# Tuning a nanobody against the MPN domain of LCA_0852

The starting design is a nanobody (VHH) that sits with CDR2 against a helix and the following loop of its target, while CDR3 reaches across to the neighboring strands. That target is the MPN domain of UPF0758 protein LCA_0852 from Latilactobacillus sakei subsp. sakei.

Target sequence: VVASSQMVGQRMIESLAGETQEQLLAVYLDVKNQIIQIKQLYLGTLNSSVAHPREVFKWAVQYSAAKFILVHNHPSGQLAPSTQDINFTKRIVNCGQLMGITCLDHLIIGSSQYLSLREEGYL

Starting nanobody: QVQLQESGGGLVQPGGSLRLSCAASGFTFSRSGMSWVRQAPGEGREWVSGIGYKASFKDYADSVKGRFTIARDNVKNTLYLLMDSLKSDDTAVYYCAKSSQPWPELRIGEFDSWGQGTQVTVSS

Structure prediction before any mutation:
Amino acid sequence: VVASSQMVGQRMIESLAGETQEQLLAVYLDVKNQIIQIKQLYLGTLNSSVAHPREVFKWAVQYSAAKFILVHNHPSGQLAPSTQDINFTKRIVNCGQLMGITCLDHLIIGSSQYLSLREEGYL
Amino acid sequence: QVQLQESGGGLVQPGGSLRLSCAASGFTFSRSGMSWVRQAPGEGREWVSGIGYKASFKDYADSVKGRFTIARDNVKNTLYLLMDSLKSDDTAVYYCAKSSQPWPELRIGEFDSWGQGTQVTVSS
Repeated sequence: VVASSQMVGQRMIESLAGETQEQLLAVYLDVKNQIIQIKQLYLGTLNSSVAHPREVFKWAVQYSAAKFILVHNHPSGQLAPSTQDINFTKRIVNCGQLMGITCLDHLIIGSSQYLSLREEGYL
Repeated sequence: QVQLQESGGGLVQPGGSLRLSCAASGFTFSRSGMSWVRQAPGEGREWVSGIGYKASFKDYADSVKGRFTIARDNVKNTLYLLMDSLKSDDTAVYYCAKSSQPWPELRIGEFDSWGQGTQVTVSS
């Protein structure tokens, strides 16, 4: 059961440490906050031409997810989101509100720390 | 060609222990999520446990949590399932299954490769 962004962030630090490429993941959750599936949505630098809402929601619908958390790593270890990270996340949040499948947060994973876009007020 | 070969099954008394192994070849094992799935006589397949490409991400079905431990050795390309406190309900054919991504699949129909299975029988 996922109880907090910290729980997801800490598990992802352990799993993504040392990776040399960015990857974008979705952690899909049911109504009871149990993980239904973790899906790697994209491998490589995040930008608007390759990271598209339809991929996020294709899997959300297939898994019957109630909600989800976006996760991606910065191999540099820097936690600050890019403008593209913020814009992409806002699009996904808006689409989720329309679809009834809530994007709870987007976590950026560095070397030993994470940043929550929601906790930092970007969302 | 992907190959998954399970071993280590057998007959065991209730409360006993077994270690299952799955030797993997034909793919980059260290970059793939892996899972164990079981099938009891006359029943459908049941997901048991999954492990990410790094051993730090692990998950278990409620029916085995606290009793089973999933592990992997990325040098030997081998997946393990340590089964303790075995019960008669654990009697099944156990399959090693490969994910198409670095994270384990938690849904039976999403695995891209399966082993032949190894029989575990728990009888009093």

All structures and outcomes here are computed predictions, with no binding measured. Numbering is sequential along each chain, not an antibody scheme.

In CDR3, Trp103 lies against target Met12, Ser15, Leu16, Leu25 and Ile38, and Gln101 hydrogen-bonds to the target backbone at Ile38 and Gln40. In CDR2, Phe57 rests on target Arg11 and Ile38, while Tyr53 and Lys54 engage target Glu19. Each step makes one or more swaps in the incumbent, the best nanobody so far.

## Step 1: p.Tyr53Gly, p.Pro104Ser, p.Leu106Ile

Tyr53 leans on and hydrogen-bonds to target Glu19, while Pro104 and Leu106 only graze the strand around target Gln37. The variant scores far below the incumbent and has no reliable pose. Losing the ring or loosening either loop could be responsible, but the swaps cannot be separated.

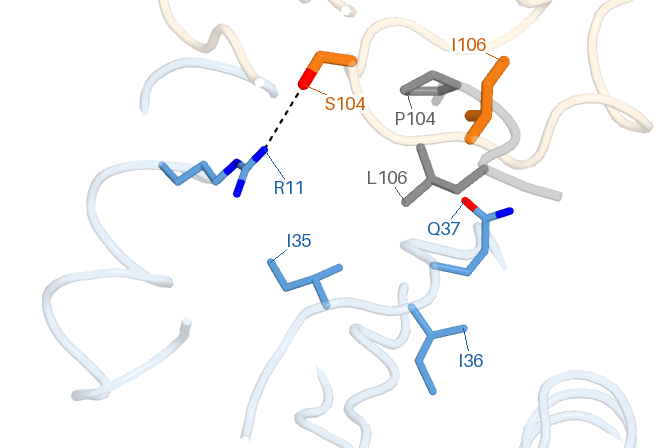
The swaps p.Leu106Ile and p.Pro104Ser near target Ile35, Ile36 and Gln37, with old side chains gray, new ones orange and target residues blue. Only one of the repeated predictions is pictured each time, with dashes for its possible hydrogen bonds; a bond that most other predictions lack is treated as absent in the text.

## Step 2: p.Leu106Tyr

Leu106 skims target Ile35, Ile36 and Gln37. With tyrosine, the design scores about level with the incumbent, so the swap is not kept. Tyr106 lies along target Ile35 through Ile38 and makes a backbone hydrogen bond to Gln37, but binder Gln101 stops resting on target Lys39. Added contacts need not bring a net gain.

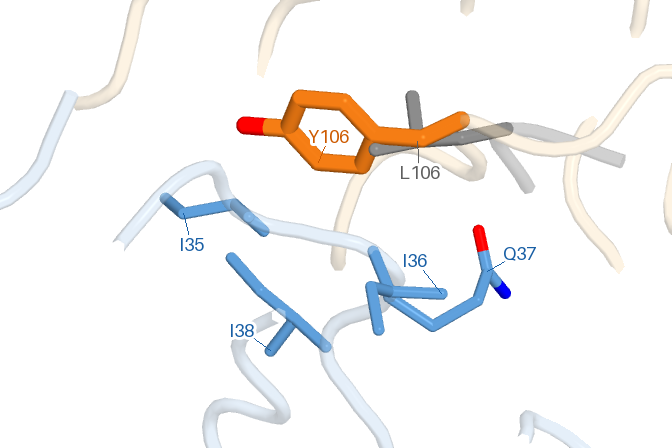
The swap p.Leu106Tyr beside target Ile35, Ile36, Gln37 and Ile38.

## Step 3: p.Lys54Arg, p.Phe57Trp, p.Trp103Met

Lys54 bonds to target Glu19 and the Ala17 backbone, Phe57 touches target Arg11 and Ile38, and Trp103 covers the hydrophobic patch between helix and strands. Together, the swaps score below the incumbent.

Arg54 and Trp57 keep the old contacts and add more, whereas Met103 retains only target Ile38. Uncovering the patch is the likeliest cost, though it is not tested alone.

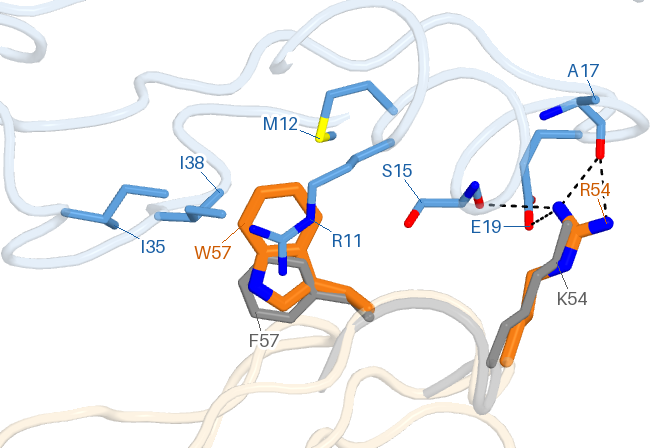
The swaps p.Lys54Arg and p.Phe57Trp among target Arg11, Met12, Ser15, Glu19 and Ile38.

## Step 4: p.Lys58Ile

Lys58 hydrogen-bonds through its backbone to target Arg11. Isoleucine here scores below the incumbent. The bond disappears, leaving only a glancing contact, perhaps because a beta-branched side chain shifts the main chain.

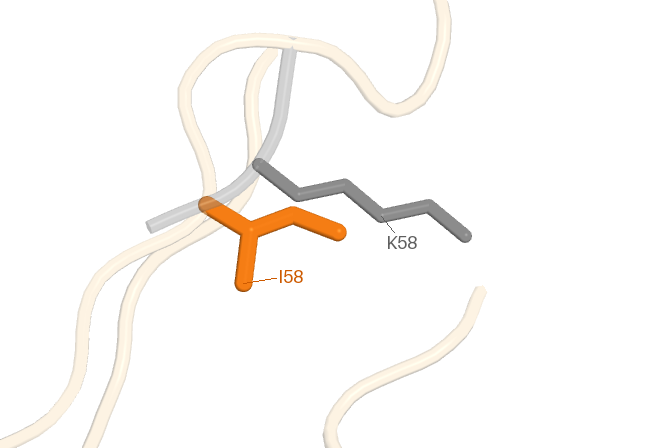
The swap p.Lys58Ile, with no target residue near enough to draw.

## Step 5: p.Ser56Gly, p.Phe57Trp, p.Leu106Tyr

Ser56 brushes target Glu14 and Ser15, Phe57 sits on target Arg11 and Ile38, and Leu106 hardly reaches the strand. This combination scores above the incumbent, and all three swaps carry forward.

Trp57 adds target Met12 and Ile35, plus a backbone hydrogen bond to target Ser15. Tyr106 settles on the strand, and binder Glu110 gains a salt bridge to target Lys39. Both new rings touch target Ile35 and Ile38, so they may work together, with glycine letting CDR2 adjust. No single swap can take the credit here.

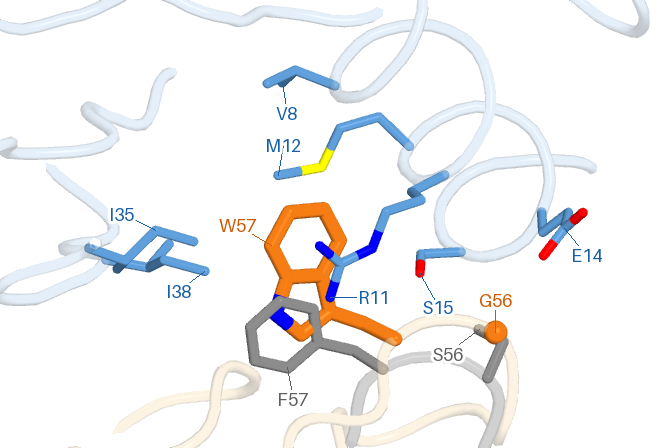
The swaps p.Phe57Trp and p.Ser56Gly near target Arg11, Met12, Ser15, Ile35 and Ile38.

## Step 6: p.Tyr106Thr

Tyr106 covers target Ile35, Gln37 and Ile38, and its backbone bonds to Gln37. The threonine variant scores far below the incumbent, with no dependable placement. A short, beta-branched side chain probably cannot span the strand as the ring does.

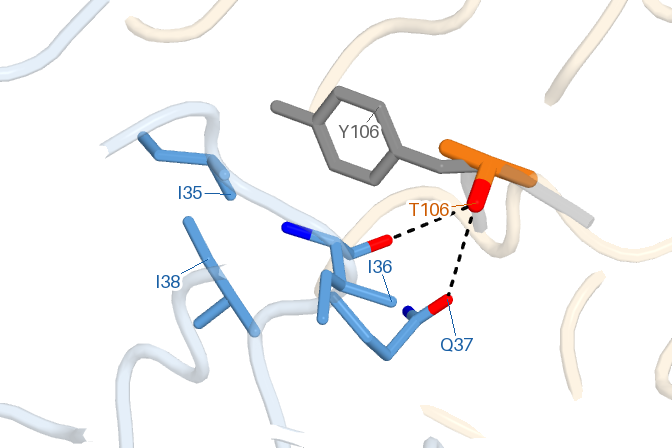
The swap p.Tyr106Thr alongside target Ile35 through Ile38.

## Step 7: p.Gly56Tyr, p.Glu105Arg, p.Tyr106Gly

Gly56 grazes the target helix, Glu105 hydrogen-bonds to target Gln37, and Tyr106 lies on the strand. The result scores far below the incumbent, and its pose is uncertain. Given step 6, removing Tyr106 may be enough to explain this, though the other swaps could contribute.

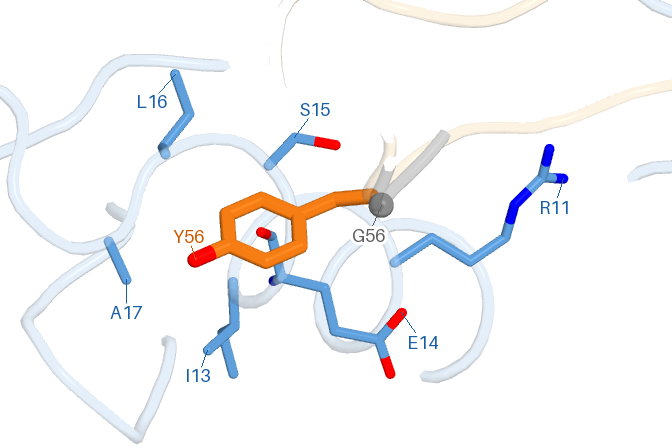
The swap p.Gly56Tyr, overlaid on the incumbent's pose, near target Arg11, Glu14 and Ser15.

## Step 8: p.Trp57Pro, p.Lys58His, p.Pro102Ala

Trp57 bridges the target's helix and strand, Lys58 bonds to target Arg11, and Pro102 rests on target Gln40. These swaps score far below the incumbent. No trustworthy pose emerges, but proline at 57 is a plausible culprit, since it removes a large ring and constrains the backbone.

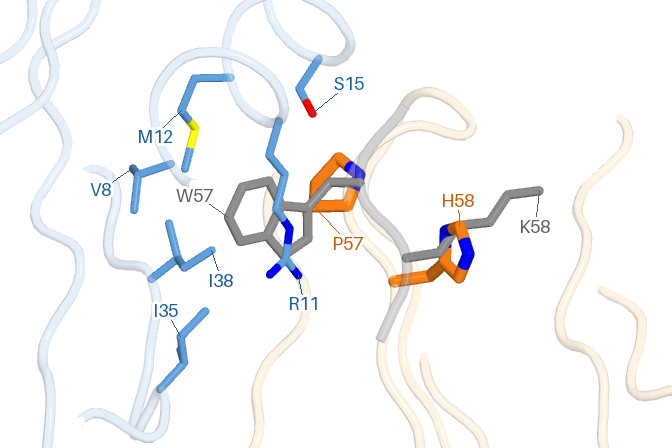
The swaps p.Trp57Pro and p.Lys58His by target Val8, Arg11, Met12 and Ile38.

## Step 9: p.Gly56Val, p.Glu105Lys, p.Glu110Asp

Gly56 sits beside the helix, while Glu105 and Glu110 pair with target Gln37 and Lys39 respectively. Scoring far below the incumbent, this variant cannot be placed reliably. Bulk at 56, reversed charge at 105 and shorter reach at 110 are all possible causes.

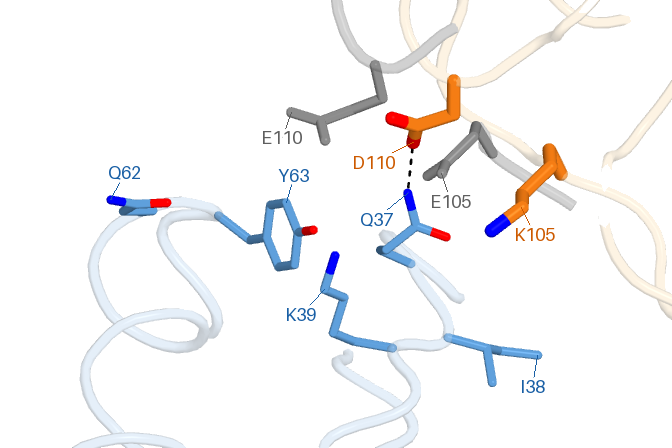
The swaps p.Glu110Asp and p.Glu105Lys near target Gln37, Lys39 and Tyr63.

## Step 10: p.Tyr53Phe

In the incumbent, Tyr53 leans on target Glu19 and hydrogen-bonds to both that residue and the target Ser15 backbone. Phenylalanine scores above tyrosine and is kept. Its ring lies against Ser15 and Glu19 without either bond, suggesting that the hydroxyl does not repay the cost of shedding water.

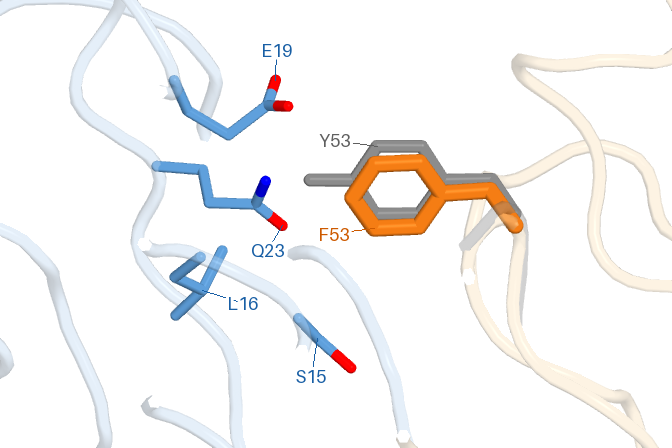
The swap p.Tyr53Phe with target Ser15, Leu16, Glu19 and Gln23.

## Step 11: p.Gly52Asp

Gly52 has no consistent contact with the target. The variant scores above the incumbent and replaces it. Asp52 hydrogen-bonds to target Ser15 and binder Trp57 now reaches target Val8, although binder Asp59 loses a salt bridge to target Arg11. The new bond may seat CDR2 better on the helix.

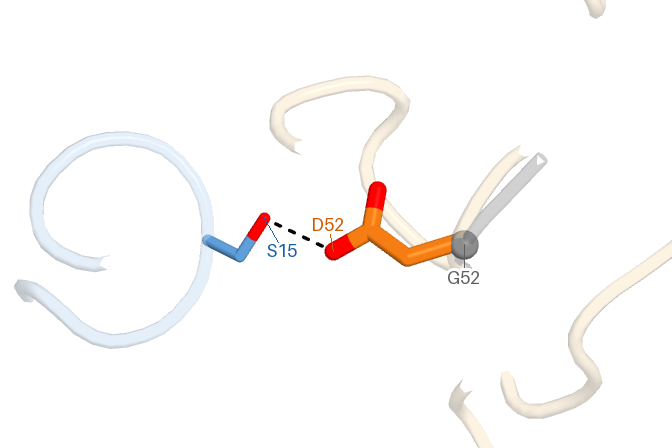
The swap p.Gly52Asp next to target Ser15.

## Step 12: p.Gly56Ser

Gly56 lightly touches target Arg11, Glu14 and Ser15. Restoring the original serine scores below the incumbent. Ser56 presses on Glu14 and Ser15, but binder Phe53 loses target Ser15 and binder Trp57 loses target Val8. Even a small side chain seems to nudge those rings out of place.

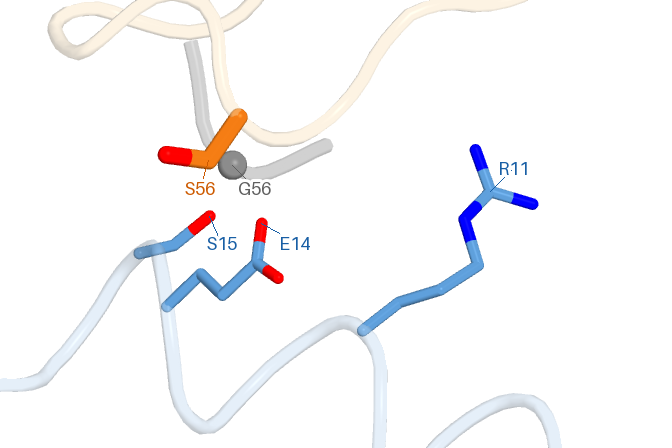
The swap p.Gly56Ser facing target Arg11, Glu14 and Ser15.

## Step 13: p.Arg31Ile, p.Asp52Tyr, p.Tyr106Arg

Arg31 in CDR1 forms a salt bridge with target Glu19, Asp52 bonds to target Ser15, and Tyr106 covers the strand. The variant scores far below the incumbent and yields no convincing pose. Contact residues change in all three loops, so the blame cannot be assigned.

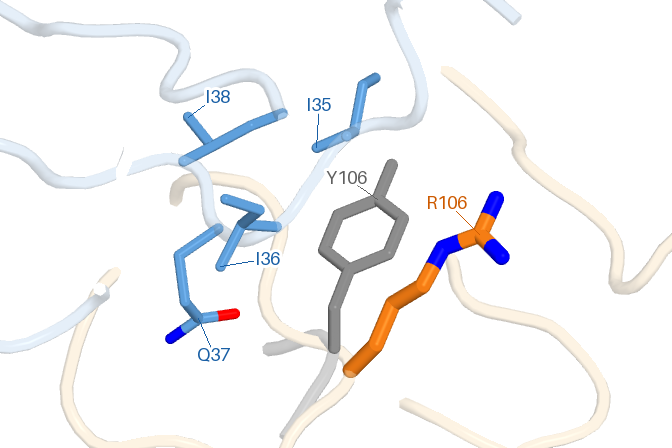
The swap p.Tyr106Arg, overlaid on the incumbent's pose, beside target Ile35 through Ile38.

## Step 14: p.Gly56Arg

Gly56 still only skims target Arg11, Glu14 and Ser15. With arginine, the design scores below the incumbent. Arg56 rests on Glu14 and Ser15, and binder Asp59 regains its salt bridge to target Arg11. However, the same ring contacts vanish as with serine, which points to a lack of room more than to charge.

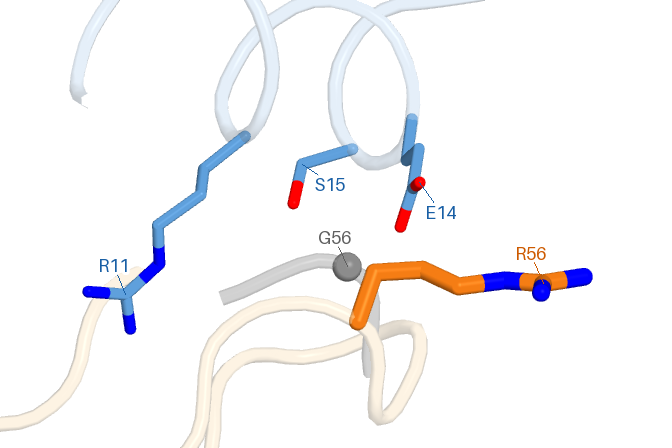
The swap p.Gly56Arg beside target Arg11, Glu14 and Ser15.

## Step 15: p.Asp52Leu, p.Trp103Leu, p.Tyr106Gln

Asp52 bonds to target Ser15, Trp103 covers the hydrophobic patch and bonds to target Gln23, and Tyr106 lines the strand. This set scores far below the incumbent, leaving the pose unresolved. Losing both CDR3 rings is a likely reason, in line with steps 3 and 6, though the Asp52 bond may matter too.

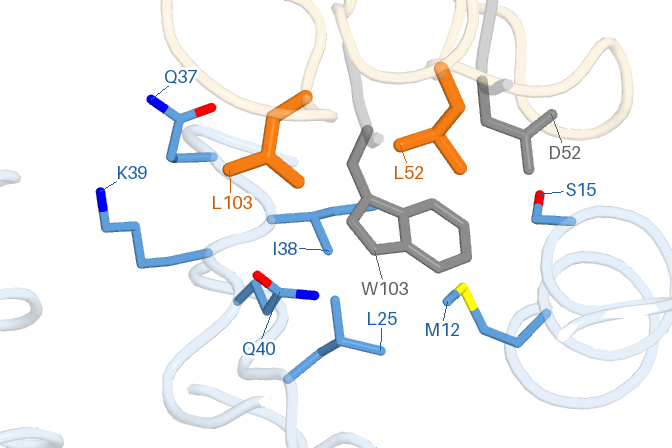
The swaps p.Trp103Leu and p.Asp52Leu near target Met12, Ser15, Leu25 and Ile38.

## Step 16: p.Glu105Pro

Glu105 hydrogen-bonds to target Gln37. Proline scores below the incumbent and only brushes that residue. Despite some gains elsewhere, binder Gln101 loses its bond to the target Ile38 backbone and binder Trp103 loses target Gln23, so proline probably reshapes CDR3.

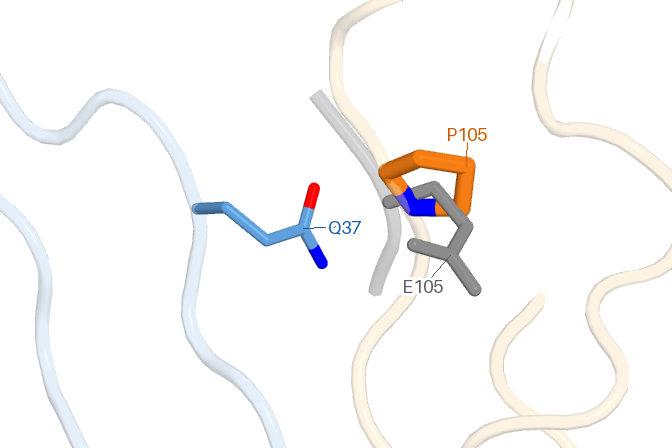
The swap p.Glu105Pro next to target Gln37.

## The final design and what this target wants

The best design comes from step 11 and scores far above the start, with a confidently predicted interface. It carries p.Gly52Asp, p.Tyr53Phe, p.Ser56Gly, p.Phe57Trp and p.Leu106Tyr.

Final nanobody: QVQLQESGGGLVQPGGSLRLSCAASGFTFSRSGMSWVRQAPGEGREWVSGIDFKAGWKDYADSVKGRFTIARDNVKNTLYLLMDSLKSDDTAVYYCAKSSQPWPEYRIGEFDSWGQGTQVTVSS

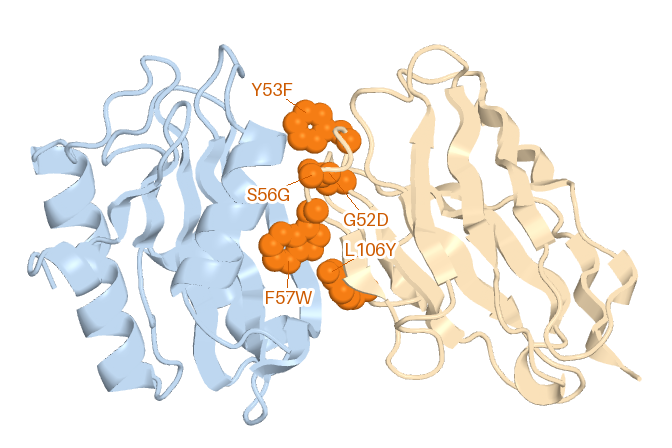
The final complex, with the target pale blue, the binder pale orange and side chains that differ from the start as orange spheres.

The predictions favor large aromatics across the target's helix and strands: binder Trp57 over Val8, Arg11 and Met12, binder Trp103 over Met12, Leu16 and Leu25, and binder Tyr106 along Ile35 and Gln37. All three meet target Ile38. Near target Ser15, they favor a small hydrogen-bond acceptor (Asp52), a ring without a hydroxyl (Phe53) and no side chain at all (Gly56).

Polar residues complete the modelled interface. Binder Arg31 and Lys54 pair with target Glu19, binder Glu105 with target Gln37, and binder Glu110 with target Lys39, while binder Gln101 holds the strand's backbone.

In the binder, the predictions argue against a side chain at 56, isoleucine at 58, proline at 105, threonine at 106 and, less directly, anything smaller than tryptophan at 103.